HybG from Clostridium is a hydrogenase expression factor. The site on it, spread over strands and loops, mixed hydrophobic side chains with histidines and glutamates.

Target sequence: MCLAVPGEVLKISDCRGVVKVGNLKREVFMHLVPEVKIGQYVLIHAGCAIEIIDEKAAKETLEILRKLSDD

Starting antibody Fv: VH: EVKLQQSGAELARPGTSVKLSCKASGYTFAVSYIQWIKQRPGQGLEWIGAVILDVGIIRFSQKFKGKATLTADKSSSTAYMQLSSLSSEDSAVYFCARLDLDPGDSSMGFRDYWGQGTSVTVSA VL: DIVMTQSQKFMSTSIGDRVSITCKASQNVNKWLAWYQQKPGQSPKLLIYSASNRYTGVPDRFIGSESGTDFTLTISNMQSEDLADYFCQQTYKYPRAFGAGTKLELK

Here is the predicted structure of the unmutated complex.
């Protein structure tokens, strides 16, 4: 099972986008969710945005991941 | 060389189920987007749904909800589609296909791969 | 759901002609539009992605263009091997619907 992490879409250009994951920015491919808008959240797996998720779900997932790394 | 190998032709009775497979080989992208497409004889292409093989995320056309069930086995790089409650309207060729970006060759290049198709015939 | 309309089911043409096949999206698909060619007994083959980009190995006589929600596949100098079915597909939103197809025939 590969881990998918949420990120906020900051920029979209052609088939790529920049997403914010925590304090880091990552370039990802957007071809699997091209309808996404800047400011929405996506799940990221292996350099691709694979699903659009709502902001509340994204923040809850990030909080869970943060707690796991503290353990 | 990427290859999508589909399972063999199916002959089925009405009301039964069949399970079709699509095995991806020759390329080990971390993300494998496999879509399923129906084509009745002499008709156009109909998008059924897709699976992201690595994580098992499924997308469906609502038209096929309850008819088609999509699953995936990452360890064998195989996508599956089960068709249930078969009727004559399910007689068709079913394709699996992948349209994805090629991260190794060009950041802008798409790669297009289609299986050979699986014929399903539902006879009375 | 986004509906893709190919209003011409059949088009008659001659070798050497310029032929244009049209496809209309019911909503904006922001250039996420592909064109496929299919010959009898074969799997579809990608011709054009992102509305206007030719896929690898596709002859430059195949030209994809767009205006708003109207998309056109143009074949300049039509060849006998171009006689086939042509489908558009939007890849912008799920479900990624196909048009009904246009069959290109000789006059």
């Amino acid at each position: 099972m590969c881990l998918a992490v949420p990120g906020e879409v900051l920029k979209i250009s052609d088939c790529r986008g920049v997403v914010k994951v925590g304090n880091l920015k990552r370039e990802v491919f957007m071809h699997l969710v091209p309808e996404v808008k800047i400011g929405q959240y996506v799940l990221i797996h292996a350099g691709c945005a694979i699903e659009i998720i709502d902001e509340k779900a994204a923040k809850e997932t990030l909080e869970i991941l943060r707690k796991l790394s503290d353990d | 060389e990427v290859k999508l190998q589909q399972s063999g032709a199916e002959l089925a009775r009405p009301g039964t189920s069949v399970k079709l497979s699509c095995k991806a080989s020759g390329y080990t992208f971390a993300v494998s987007y496999i879509q399923w497409i129906k084509q009745r004889p002499g008709q156009g292409l109909e998008w059924i749904g897709a699976v992201i093989l690595d994580v098992g995320i499924i997308r469906f056309s609502q038209k096929f909800k309850g008819k088609a069930t999509l699953t995936a086995d990452k360890s064998s790089s195989t996508a599956y589609m089960q068709l249930s409650s078969l009727s004559s309207e399910d007689s068709a060729v079913y394709f699996c296909a992948r349209l994805d970006l090629d991260p190794g060759d060009s950041s802008m290049g798409f790669r297009d791969y289609w299986g050979q198709g699986t014929s399903v015939t539902v006879s009375a | 759901d986004i509906v893709m309309t190919q209003s011409q089911k059949f088009m008659s043409t001659s070798i050497g002609d310029r032929v244009s096949i049209t496809c209309k999206a019911s909503q904006n698909v922001n250039k996420w539009l592909a064109w496929y060619q299919q010959k009898p007994g074969q799997s579809p083959k990608l011709l054009i992605y992102s509305a206007s980009n030719r896929y690898t190995g596709v002859p430059d006589r195949f030209i994809g263009s767009e205006s708003g929600t109207d998309f056109t596949l143009t074949i300049s100098n039509m060849q006998s091997e171009d006689l086939a079915d042509y489908f558009c597909q939007q890849t912008y939103k799920y479900p990624r619907a196909f048009g009904a197809g246009t069959k290109l025939e000789l006059k």

Numbering runs sequentially along each chain. All structures and binding effects described here were computed, and none was measured.

At the start, heavy-chain CDR-H2 lay against target H45, I50 and E51, CDR-H3 against C15, F29 and H31, and the light chain mainly along H31 to E35. Each mutant was built on the current lead and compared with it, and its replacements were kept only if it took over that role.

The first mutant combined heavy-chain I57H and D100Q. I57 had rested on target I50 and E51, while D100 had no regular partner. In summary, the prediction was a neutral change. H57 kept only E51, which suggested that its contact with I50 was dispensable.

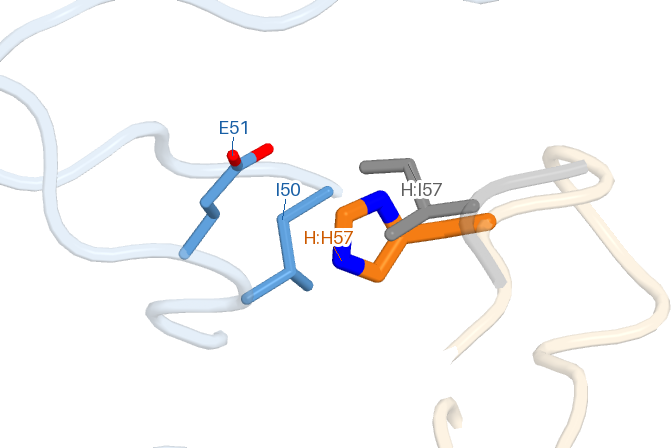
Heavy-chain I57H beside target I50 and E51, with the old side chain gray, the new one orange and target residues blue. Each close-up shows one of several predicted models, with close polar atoms joined by dashes; some don't hold up in repeat predictions, and the text doesn't count them.

Heavy-chain Y33K and L101S replaced a tyrosine lying against target L32 and a leucine spanning target C15, F29 and H31. Provided both were present, the binder's hold was expected to loosen greatly. No reliable pose emerged. Putting charged and polar groups on this largely hydrophobic patch was the likely cost.

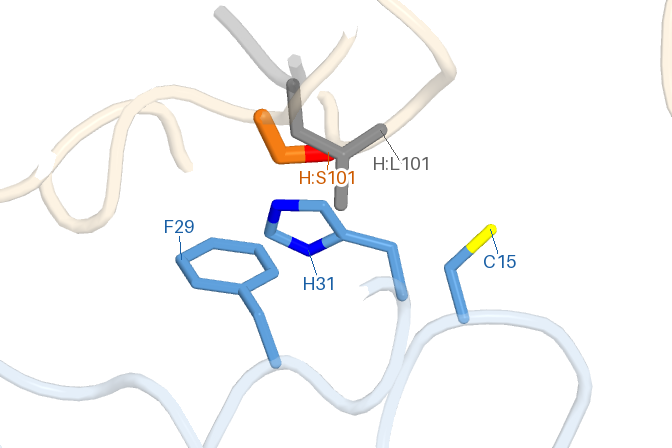
Heavy-chain L101S with target C15, F29 and H31.

Heavy-chain L53I and I58T altered two CDR-H2 residues that lacked lasting target contact. Once they were introduced, the modelled interaction strengthened, and this mutant became the current lead. Neither new residue engaged the target, so direct contacts did not explain the gain.

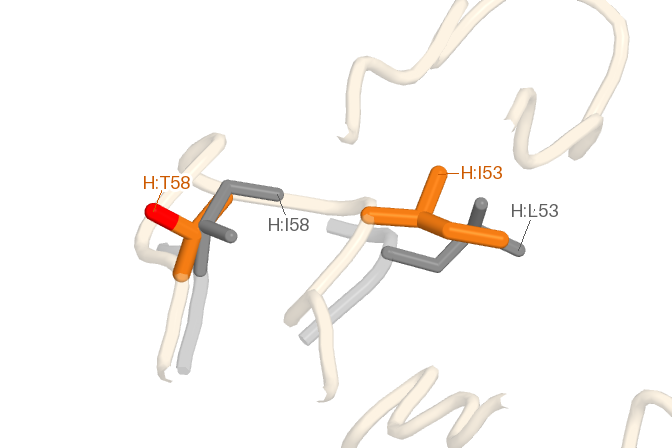
Heavy-chain L53I and I58T, with no target residue near enough to draw.

In CDR-H1, heavy-chain A30S was paired with I34V. Of the old residues, only A30 had met the target, at A46. The predicted result was a setback. The A46 contact disappeared, as did a hydrogen bond from heavy-chain D100 to target H31. Serine may have suited that small nonpolar contact poorly, though its effect was not isolated.

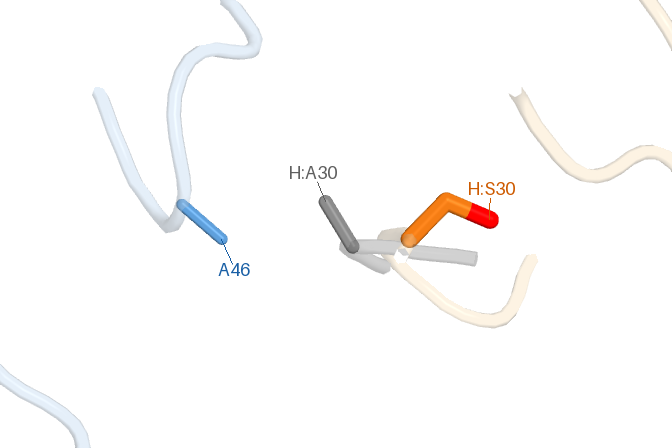
Heavy-chain A30S with target A46.

Heavy-chain F110Y and light-chain W32Y changed two aromatics that touched target C15 and H31, with W32 also reaching P34. With these in place, the hold was predicted to loosen sharply. Both lost C15, and Y32 lost H31 while hydrogen bonding to the target D14 backbone. That bond apparently could not make up for reduced nonpolar coverage.

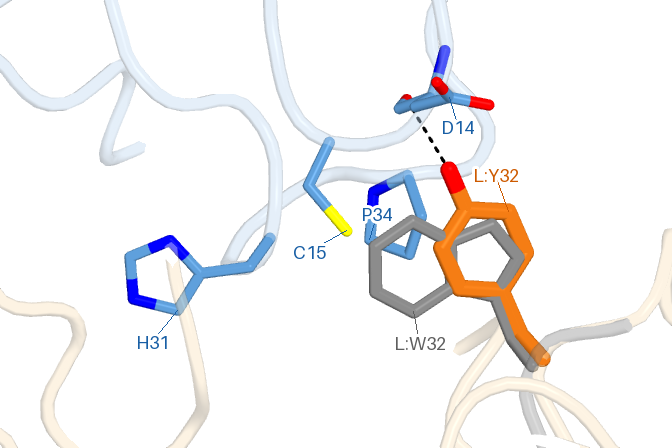
Light-chain W32Y with target D14, C15, H31 and P34.

Heavy-chain Y33E and light-chain Y94I both concerned target L32: Y33 had leaned on it, and Y94 had hydrogen bonded to its backbone. Once they were made, the computed interaction weakened severely. The binder could not be placed with confidence. Losing both rings and setting a charge beside a leucine were plausible causes.

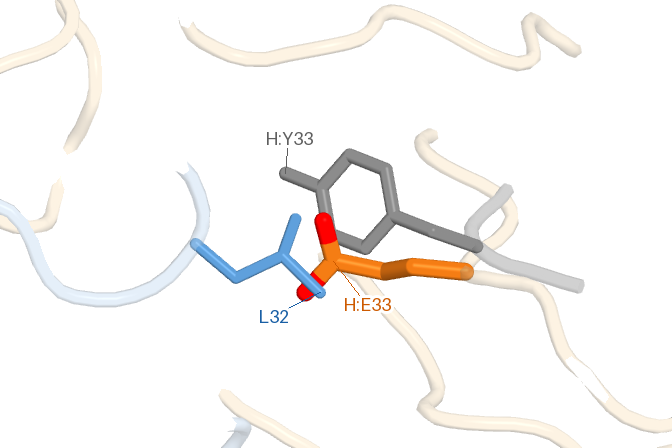
Heavy-chain Y33E near target L32, overlaid on the earlier design's pose.

Heavy-chain Y33L and I52Q replaced partners of target L32 and I50, respectively. The forecast amounted to a major setback. There was no dependable pose to inspect. Leucine may have lacked the ring's reach, or glutamine may have been too polar for I50.

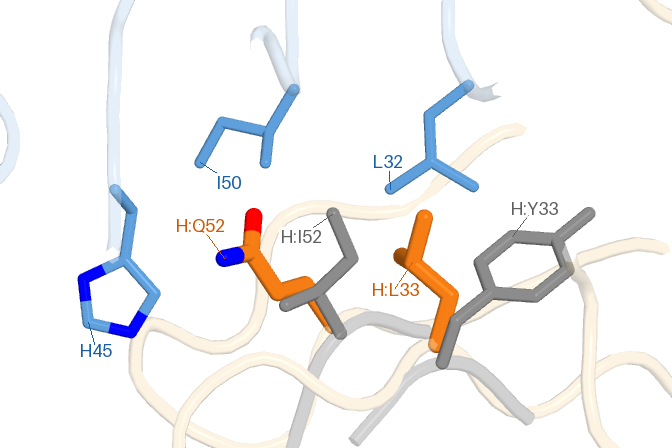
Heavy-chain I52Q and Y33L near target L32, H45 and I50, overlaid on the earlier design's pose.

Next came heavy-chain I52L and light-chain Y92H. I52 had touched target I50, and Y92 had covered target P34 and E35. Given this pair, the modelled grip slackened greatly. L52 still met I50, but H92 traded its packing for a backbone-to-backbone hydrogen bond with E35. Lost ring contact with the proline may have mattered, as may leucine's different branching.

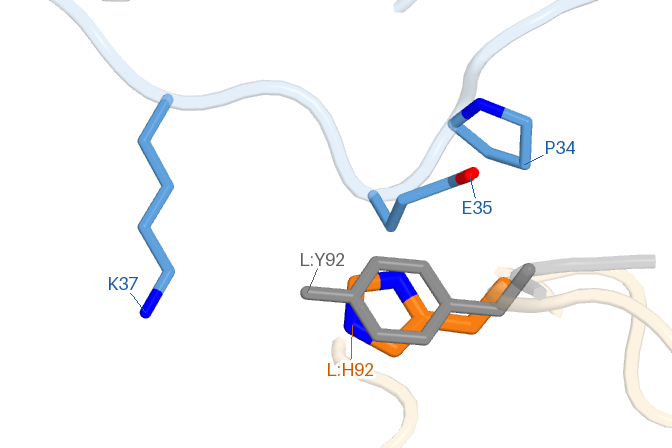
Light-chain Y92H with target P34, E35 and K37.

Heavy-chain L101E and light-chain T91D introduced two acids, where L101 had sat against target C15, F29 and H31 and T91 had grazed P34. After these replacements, the predicted interaction was far weaker. No trustworthy pose was found, probably because carboxylates are costly to bury against nonpolar surface.

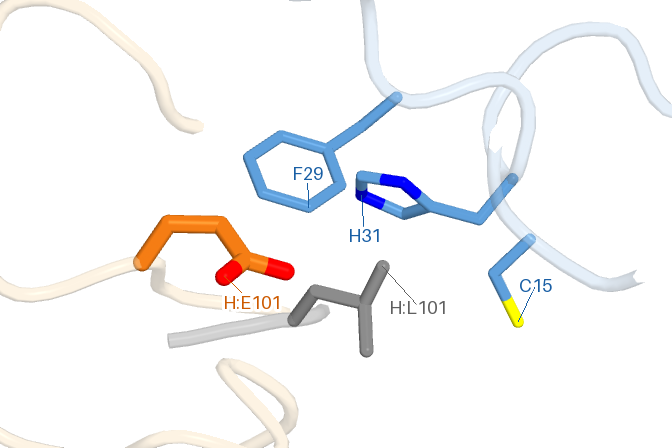
Heavy-chain L101E near target C15, F29 and H31, overlaid on the earlier design's pose.

Heavy-chain D54Q and L101F changed an aspartate hydrogen bonded to target H45 and that same leucine. On balance, the prediction was a large setback. Q54 only brushed H45, and F101 kept H31 alone of the leucine's three partners. A flat ring may have fitted this spot less well than a branched aliphatic chain.

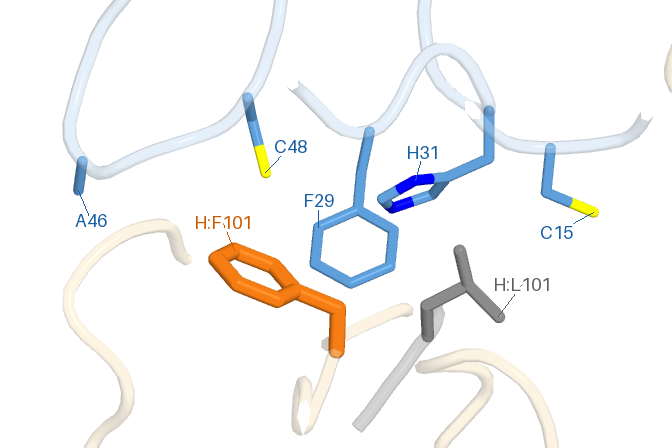
Heavy-chain L101F with target C15, F29, H31, A46 and C48.

Heavy-chain F110H and light-chain Y92H replaced the ring on target C15 and H31 and the ring on target P34 and E35. Provided both histidines were present, a much looser hold was expected. The pose was uncertain. Smaller, more polar rings presumably made poorer packing surfaces.

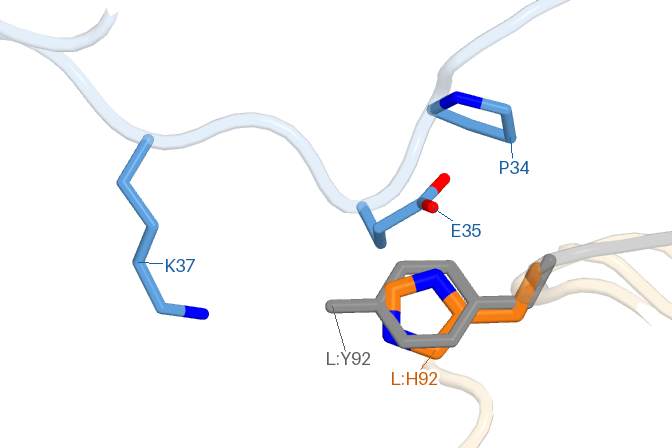
Light-chain Y92H near target P34, E35 and K37, overlaid on the earlier design's pose.

Heavy-chain F29S accompanied light-chain T91V. The phenylalanine had no consistent target contact, and the threonine had skimmed target P34. Once both were introduced, the modelled interaction weakened. V91 still skimmed P34, but heavy-chain D100 and F110 stopped packing against target H31. Removing a large side chain may have disturbed the loops' support.

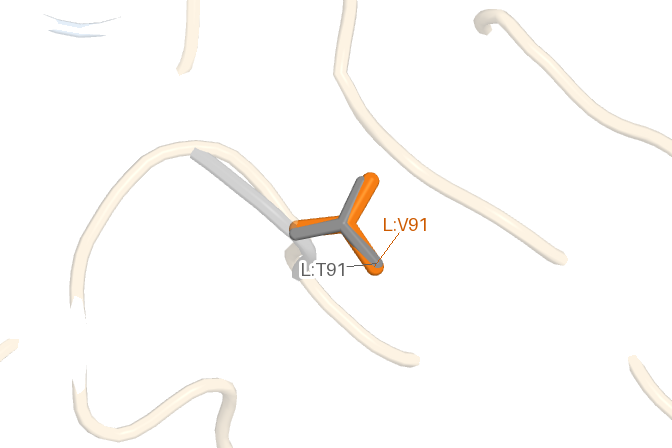
Light-chain T91V, with no target residue close enough to show.

Heavy-chain I34V returned, now with heavy-chain D112E. Neither old residue had steadily touched the target. The computed verdict was an improvement, making this mutant the current lead. Both positions stayed off the interface, but heavy-chain I52 and L101 gained target L32, and heavy-chain V55 gained target I50. Hydrogen bonds from heavy-chain D54 and D100 to target H45 and H31 were lost, so an indirect gain in hydrophobic packing seemed to outweigh them.

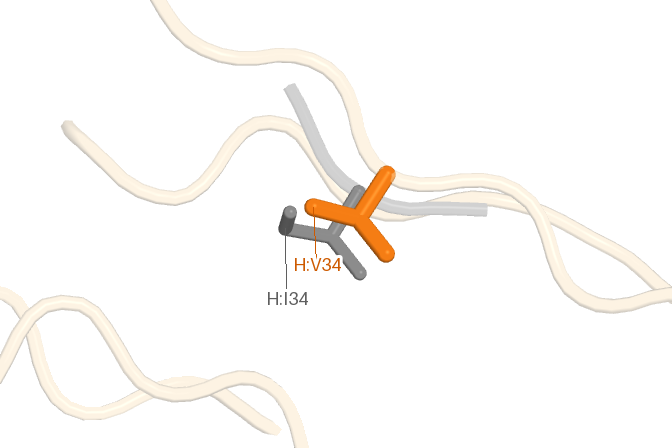
Heavy-chain I34V, with no target residue within drawing range.

Heavy-chain I57L was combined with light-chain R96V. I57 had lain on target I50 and E51, and R96 had hydrogen bonded to the target H31 backbone. With both present, the hold was predicted to loosen drastically. The binder took a different pose, with L57 just reaching H31 and V96 disengaged. The arginine's bond may have helped set the orientation.

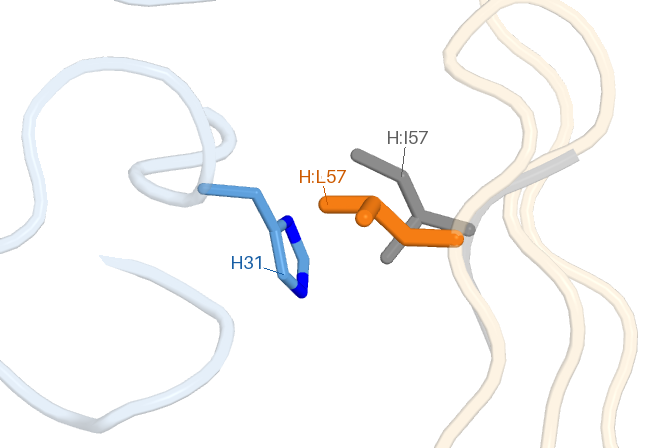
Heavy-chain I57L near target H31, with the old binder overlaid on the new pose.

Heavy-chain P103W and G109L enlarged two CDR-H3 residues. P103 had nestled against target F29, G47 and C48, and G109 had grazed target F29. Once they were in, the computed interaction weakened. Neither new residue held a contact, and heavy-chain L101 lost target L32 and C48. The added bulk probably shifted the loop.

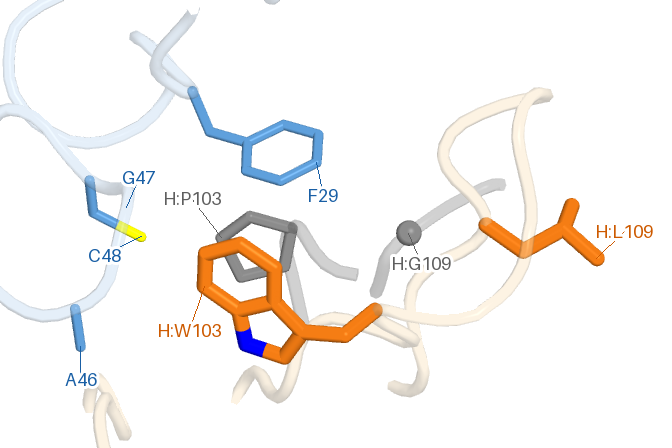
Heavy-chain P103W and G109L with target F29, A46, G47 and C48.

Heavy-chain I57L and P103L revisited the isoleucine on target I50 and E51 and the proline on target F29, G47 and C48. In sum, the prediction was a setback. L57 kept both partners, whereas L103 kept only F29, and heavy-chain V55 lost target I50. Proline's compact, rigid ring likely matched this surface better.

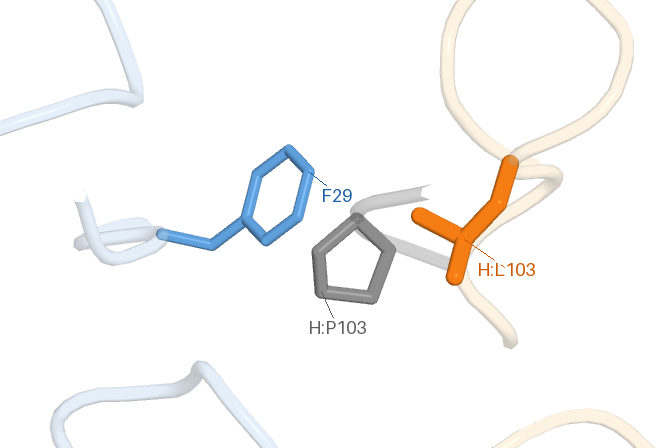
Heavy-chain P103L near target F29, with the old binder overlaid on the new pose.

Heavy-chain I57L, at the same I50 and E51 contact, was then paired with heavy-chain F110L, whose ring by now only brushed target H31. Provided these were present, the modelled hold loosened. L57 retained just E51, L110 had no stable partner, and heavy-chain L101 and P103 both lost target C48. The phenylalanine may have been bracing CDR-H3.

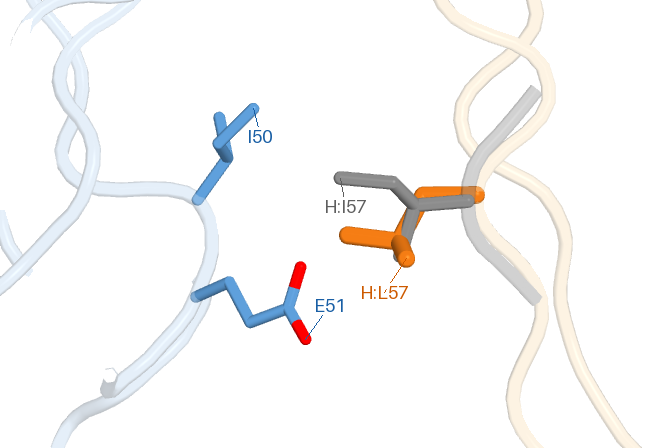
Heavy-chain I57L with target I50 and E51.

Heavy-chain G109H and light-chain Y94N replaced the glycine grazing target F29 and a tyrosine that both touched target L32 and bonded to its backbone. Once they were introduced, the predicted interaction weakened. H109 still grazed F29, but N94 lost both contacts. That loss was the likelier cause, and it came despite a new salt bridge from heavy-chain R59 to target E51.

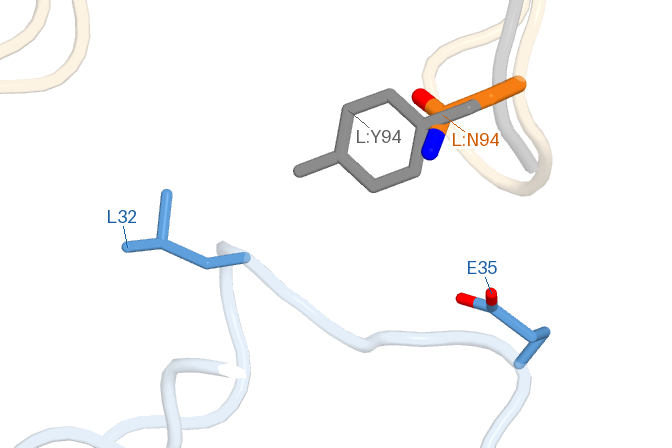
Light-chain Y94N with target L32 and E35.

The best design overall carried heavy-chain I34V, L53I, I58T and D112E. It was predicted to be far better than the start, with moderate confidence in its interface.

Final sequence: VH: EVKLQQSGAELARPGTSVKLSCKASGYTFAVSYVQWIKQRPGQGLEWIGAVIIDVGITRFSQKFKGKATLTADKSSSTAYMQLSSLSSEDSAVYFCARLDLDPGDSSMGFREYWGQGTSVTVSA VL: DIVMTQSQKFMSTSIGDRVSITCKASQNVNKWLAWYQQKPGQSPKLLIYSASNRYTGVPDRFIGSESGTDFTLTISNMQSEDLADYFCQQTYKYPRAFGAGTKLELK

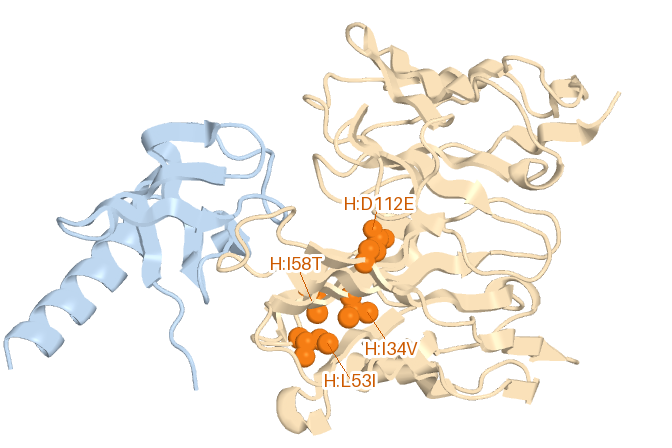
The final complex, with the target pale blue, the binder pale orange and side chains differing from the start as orange spheres.

The predictions favored close-fitting hydrophobic cover of target F29, L32, C48 and I50. The heavy chain supplied it through an aromatic Y33, branched aliphatics at I52, V55, I57 and L101, and a compact P103. On the light chain, they favored large aromatics at W32 and Y92 around target P34, with Y94 and R96 hydrogen bonding to the backbone of target L32 and H31. Replacements always came in pairs, so these individual preferences remained inferences.

Both predicted gains came from modest replacements at positions outside direct contact, although heavy-chain I34V appeared in a losing pair as well as a winning one. The predictions disfavored charged or polar side chains at heavy-chain positions 33, 52 and 101, extra bulk at heavy-chain 103, smaller rings at light-chain 32 and 92, and giving up nonpolar packing for a new hydrogen bond or salt bridge.